Fitting a nanobody to chicken ribonuclease CL2

Picture an arginine on a strand of chicken ribonuclease CL2, its long side chain offering both a positive charge and a surface to lean against. It belongs to the site we are approaching with a nanobody.

Here is the target: ETRYEKFLRQHVDHPRTLGLMGHRYCAVMLARRQVTAPGRPCKPSNTFVHAPAEDLVATCTRPADATGFHSTSTPMDITACRLRGGDTRPPCNYRARQLHHHVRVSCLDGLPVHLAGTHAS

And here is the starting nanobody: EVQLVESGGGVVQPGGSLRLSCAASGFPIELFSMSWVRQAPGKGPEWVSWISDIFRDTFYADSVKGRFTISRDNSKNTLYLQMNSLRPEDTALYYCATDSDDLEDVLSSSQGTLVTVSS

Co-folded model of the target and the binder:
């Protein structure tokens, strides 16, 4: 698996998977995308972006900011999944927030390989 | 240049305390979720503690809850882990990290700071 393929697996869900709401979205999707798995510790934070992968790839052609990251020119729908306190062993309990944020990425060879964060404007 | 530099590790007796620091340069830490990860000798890595960018909540693994405290000082652009009542099983390399990357990315991105708890 390339770093770009891992980025897509962990962070891109477009169009947004239907039939899952709130914290159940996070619980199911993190397992389905193998971000969490039986025998592995729960990841404290993961964000899913609900925009075409092409738009994230295009962001790598924009100038990097002073910190070396590339931000999307327009905000995107995202689901922010954040582990609730307690045990890092499965089953993993997440809080979910639907947001409309710019996405910041690191790029390698013109492809996004790391989701560095998001911001409102 | 974006960097995270861990410090504050050392050798301590059981029941002792240490404070780990993670100095960030090149970006403001207040805009990111920040975490501490540790890897004990011969074991896989584990998440220890985490502070949210969005919810401003803190999280602790059950093995450290009540003993460890995560905090950050935005004016110094520094993340902290206060570790009290240390136990031999807390012996590990400790790493700080931004954001939603997985454990393999964290371990490959820095050297960490070593904490050894021995009687």

Numbering runs sequentially along each chain, with no antibody scheme. Every structure here is predicted, and every verdict on binding is computed from those structures rather than measured.

Our arginine is target R82, which initially pairs with binder D53. Replacements are always in the binder, and each round builds on the best design so far, which we call the reference.

We begin with S100->D, at a serine that grazes target H11, K43 and L115. Versus the reference, it is predicted to bind about equally well, so we keep serine. The aspartate hydrogen-bonds to target H11, H114 and the L115 backbone, but binder W47 loses its bond to the target C42 backbone. Perhaps gains and losses cancel.

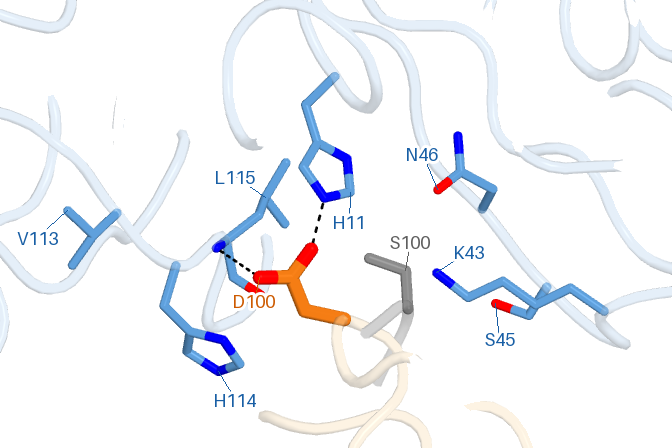
S100->D, with the old side chain gray, the new one orange, and target residues including H11, H114 and L115 blue. The close-ups each come from a single predicted structure, whose polar contacts are dashed; only those that persist from model to model count as bonds in the text.

Round two is T98->Q, where threonine just brushes target H114. Binding-wise, the variant is essentially unchanged in the prediction, and the reference stands. The pose shifts, yet glutamine only skims target F69 and H114, apparently adding little.

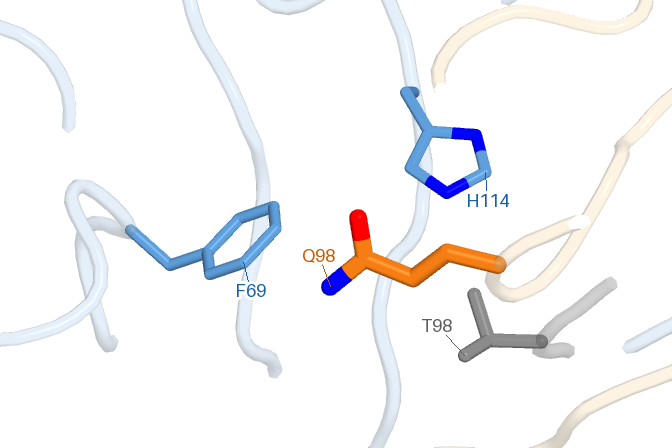
T98->Q beside target F69 and H114.

Next comes W50->D, at a tryptophan resting on target P44. This variant's predicted engagement with the target likely fades, and tryptophan stays. No reliable pose emerges, so we cannot read new contacts. A small, charged side chain is probably a poor substitute for a broad ring against proline, even near an arginine.

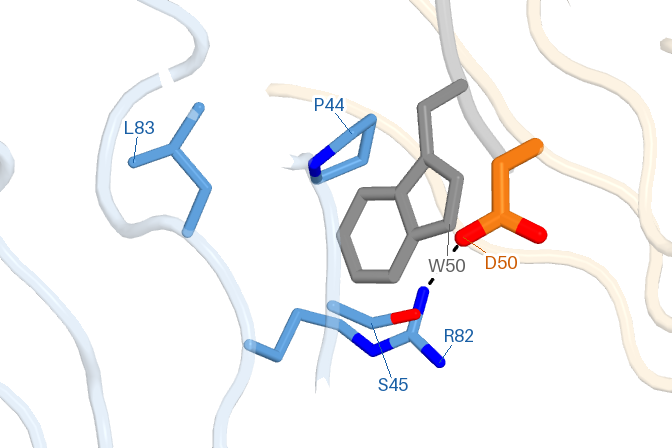
W50->D with target P44, S45, R82 and L83.

Round four combines I29->F, F32->Y, D102->Y and L103->G. I29 has no steady partner, F32 lies against target A116, and L103 against target P41. D102 makes a salt bridge to target K6 and a hydrogen bond to Q10. The thing to know about this set is that it weakens the modelled interaction, so we drop it. The pose is uncertain. Losing a charge pair and a hydrophobic contact could explain that, but we cannot blame any single replacement.

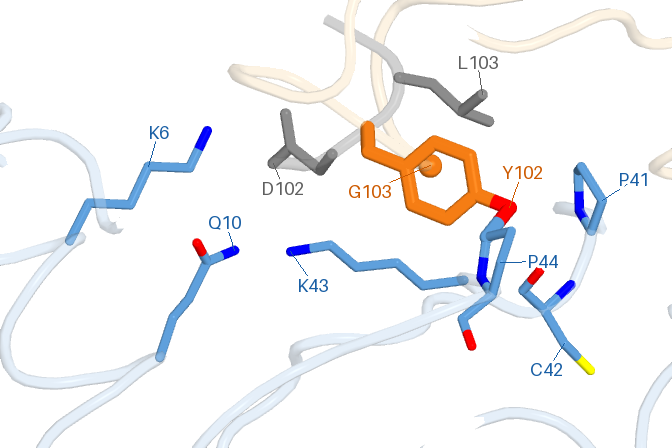
D102->Y and L103->G near target K6, Q10 and P41.

The change in round five is F32->Y, S100->E and D102->K, at residues that meet target A116, the H11 region and K6, respectively. The expected effect on the binder's hold: looser. We keep the reference. Again the binder cannot be placed with confidence. Lysine near target K6 might be repelled, though the other replacements could matter too.

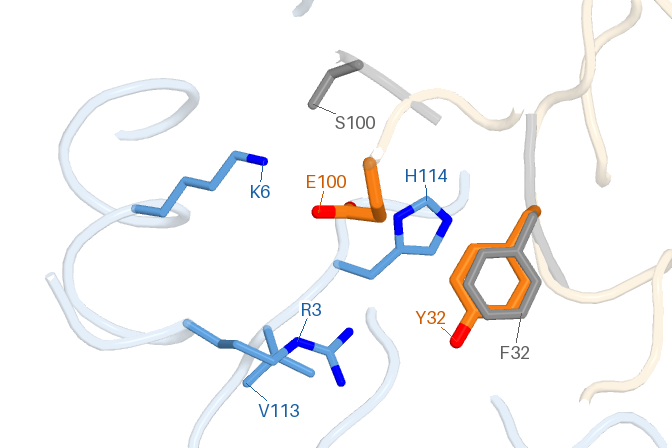
S100->E and F32->Y near target K6 and H114, with the old binder laid onto the new pose.

Round six tries G26->T, F32->W and D102->E. G26 grazes target T67, while the other two have their contacts with target A116, K6 and Q10. Against the reference, predicted binding is about equal, and nothing carries forward. In a shifted pose, T26 has no steady partner, W32 lies against target F69, S106 and H114, and E102 pairs with target R9 and R40. It looks like an even trade of contacts.

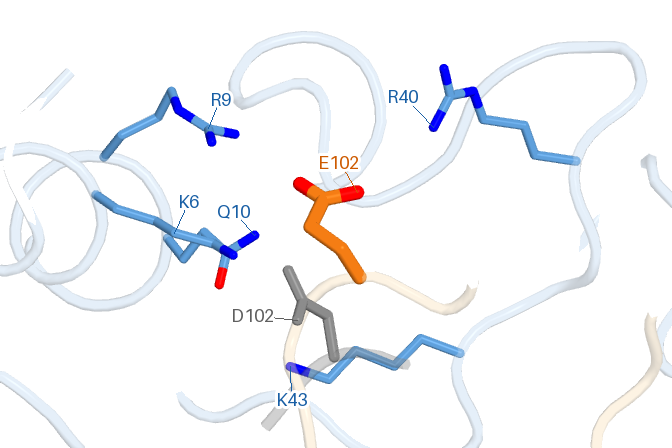
D102->E among target K6, R9, Q10 and R40.

Now take L31->G, at a leucine with no lasting target contact. In terms of predicted binding, the variant is improved, and it becomes the reference. The glycine backbone hydrogen-bonds to target R104. Elsewhere, binder D57 takes over from D53 as the partner of target R82, and binder F59 adds packing on target P44 and G86. Less bulk or a more flexible loop may let the nanobody settle better.

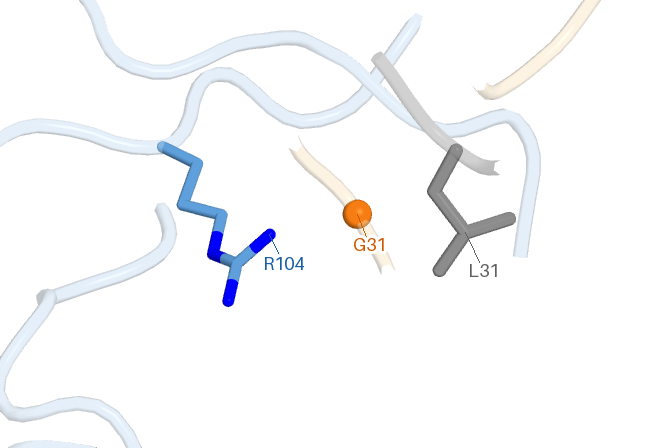
L31->G beside target R104.

Round eight is I54->S, where isoleucine now only brushes target T118. The variant's modelled engagement likely intensifies, so we carry serine forward. It has no steady target partner, and the contacts do not explain the gain.

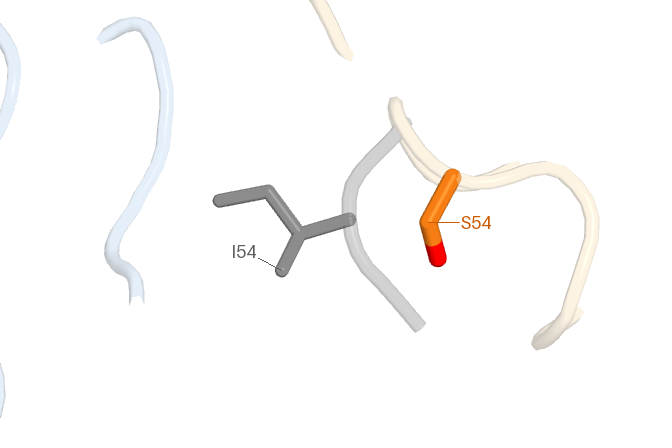
I54->S, with the old binder laid onto the new pose and no target residue close enough to draw.

Round nine brings S100->D, D102->Q, E104->D and D105->E. In the reference, S100 hydrogen-bonds to target H114, D102 merely skims target K6 and Q10, and E104 and D105 pair with target R40 and K6, respectively. What to know about this set is that it strengthens the computed interaction, and we adopt all four.

D100 bonds to and packs against target H114, while its backbone bonds to target K6. Q102 reaches the target Q34 backbone, both salt bridges survive, and binder P45 meets target R40. The loop may fit this polar surface more closely. Since S100->D alone made no clear difference earlier, we cannot simply give it the credit.

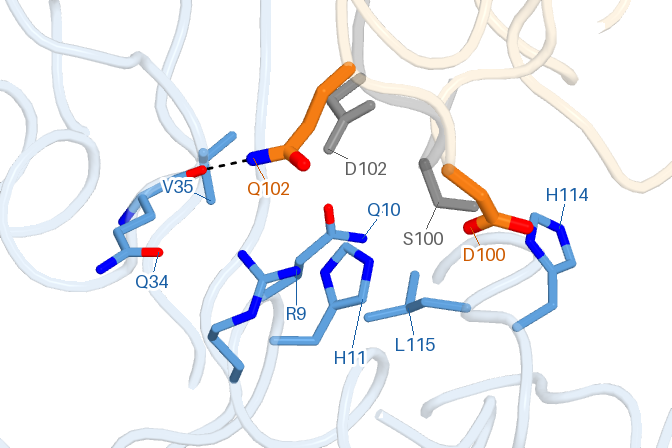
S100->D and D102->Q with target Q10, Q34, V35 and H114.

The next change is D57->K, at the aspartate paired with target R82. The predicted hold: neither tighter nor looser, so aspartate stays. Lysine packs on target R82, close to the like charges of that arginine and target R97. New contacts elsewhere, including the binder E30 backbone with target R104, may compensate, or the salt bridge may be worth little.

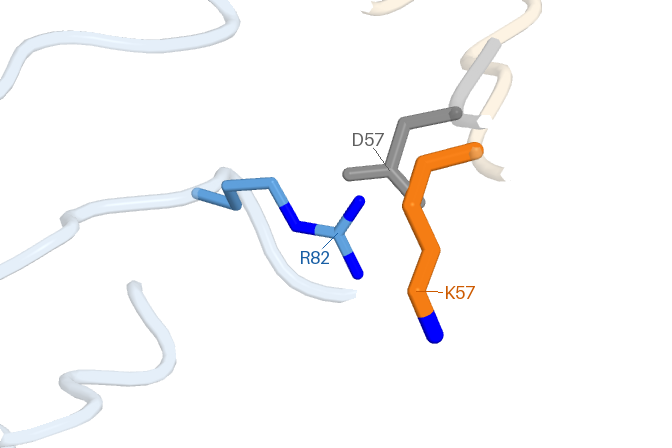
D57->K beside target R82.

Round eleven combines P28->T, T58->D and L103->I. P28 rests on target F69, T58 has no steady partner, and L103 rests on target P41. Versus the reference, the trio is predicted to bind better, and we keep it. T28 only grazes target T67, I103 stays on target P41, and the D58 backbone bonds to target R82. Binder D101 also gains a salt bridge to target K6. These added polar contacts may help, but the replacements' contributions cannot be separated.

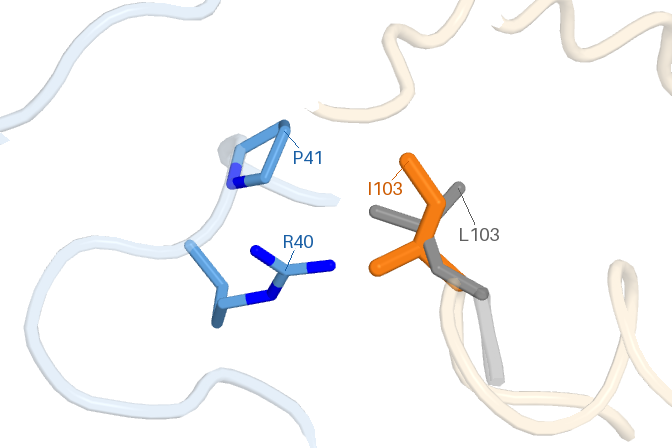
L103->I with target R40 and P41.

Then comes F55->G, at a ring that by now has no regular target contact. Binding-wise, the prediction is about unchanged, and we retain phenylalanine. Glycine finds no partner either, suggesting the ring is dispensable in this pose. Elsewhere, binder D57 and D101 lose their salt bridges, while binder D62 gains a bond to the target G86 backbone.

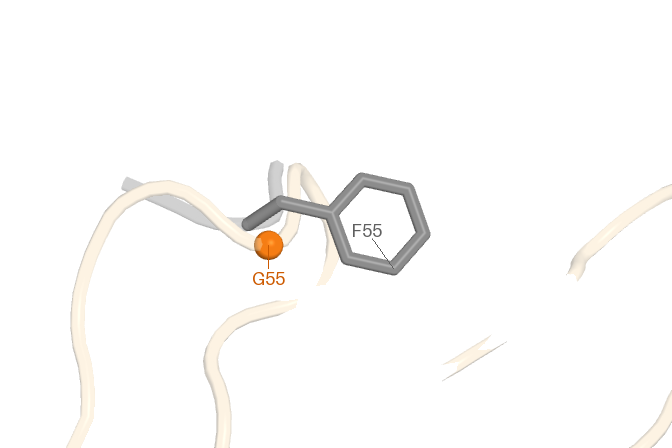
F55->G, with no target residue near enough to draw.

Round thirteen is V106->I, at a valine without a steady target partner. Predicted engagement likely remains steady, and valine stays. Isoleucine makes no lasting contact either, so its extra carbon probably has little to work on.

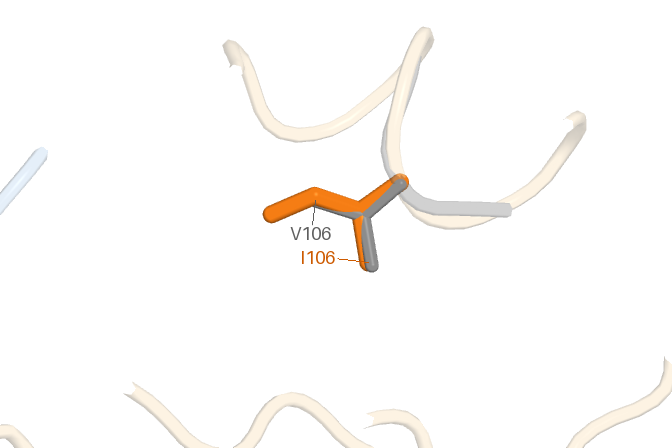
V106->I, with no target residue within drawing range.

Round fourteen is E30->S, where glutamate leans on target T67. The thing to know here is that the modelled interaction is left much as it was, and the reference stands. Serine just brushes target T67 and F69, suggesting that the longer side chain's packing contributes little.

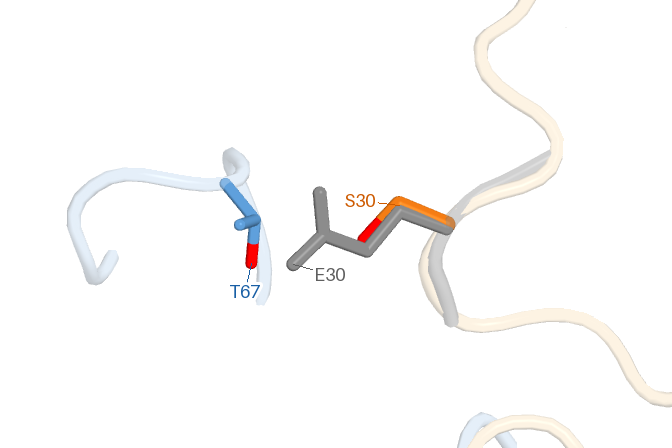
E30->S beside target T67.

The best design overall is therefore the one from round eleven, predicted to bind far better than the start. It carries P28->T, L31->G, I54->S, T58->D, S100->D, D102->Q, L103->I, E104->D and D105->E, and its interface is modelled with confidence.

Here is its sequence: EVQLVESGGGVVQPGGSLRLSCAASGFTIEGFSMSWVRQAPGKGPEWVSWISDSFRDDFYADSVKGRFTISRDNSKNTLYLQMNSLRPEDTALYYCATDDDQIDEVLSSSQGTLVTVSS

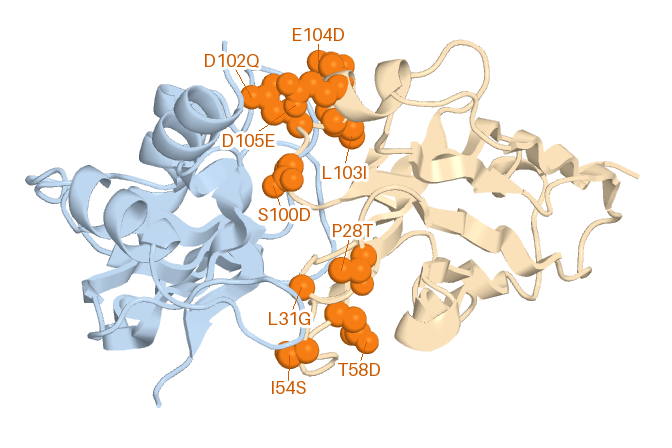
The whole final complex, with the target pale blue, the binder pale orange, and side chains that differ from the start as orange spheres.

So what does this target want? The predictions favor aromatic side chains at binder positions 47, 50 and 59, gathered around target P44, with the latter two reaching R82. Of these, only W50 is tested directly. They also favor an acidic binder loop, with D100 at target H114, D101 and E105 at target K6, and D104 at target R40. Within that loop, polar Q102 meets the target Q34 backbone, and a branched hydrophobic residue at 103 covers target P41. At binder positions 31 and 54, smaller residues, glycine and serine, each improve the prediction as single replacements.

The predictions argue against trading W50 for aspartate, and against the combinations that put tyrosine at 32 with tyrosine or lysine at 102. They tolerate the replacements tried at binder positions 30, 55 and 106, and even charge reversal at 57. Our opening arginine gets aromatic packing and a backbone hydrogen bond in the favored design, while its salt bridge appears to be optional.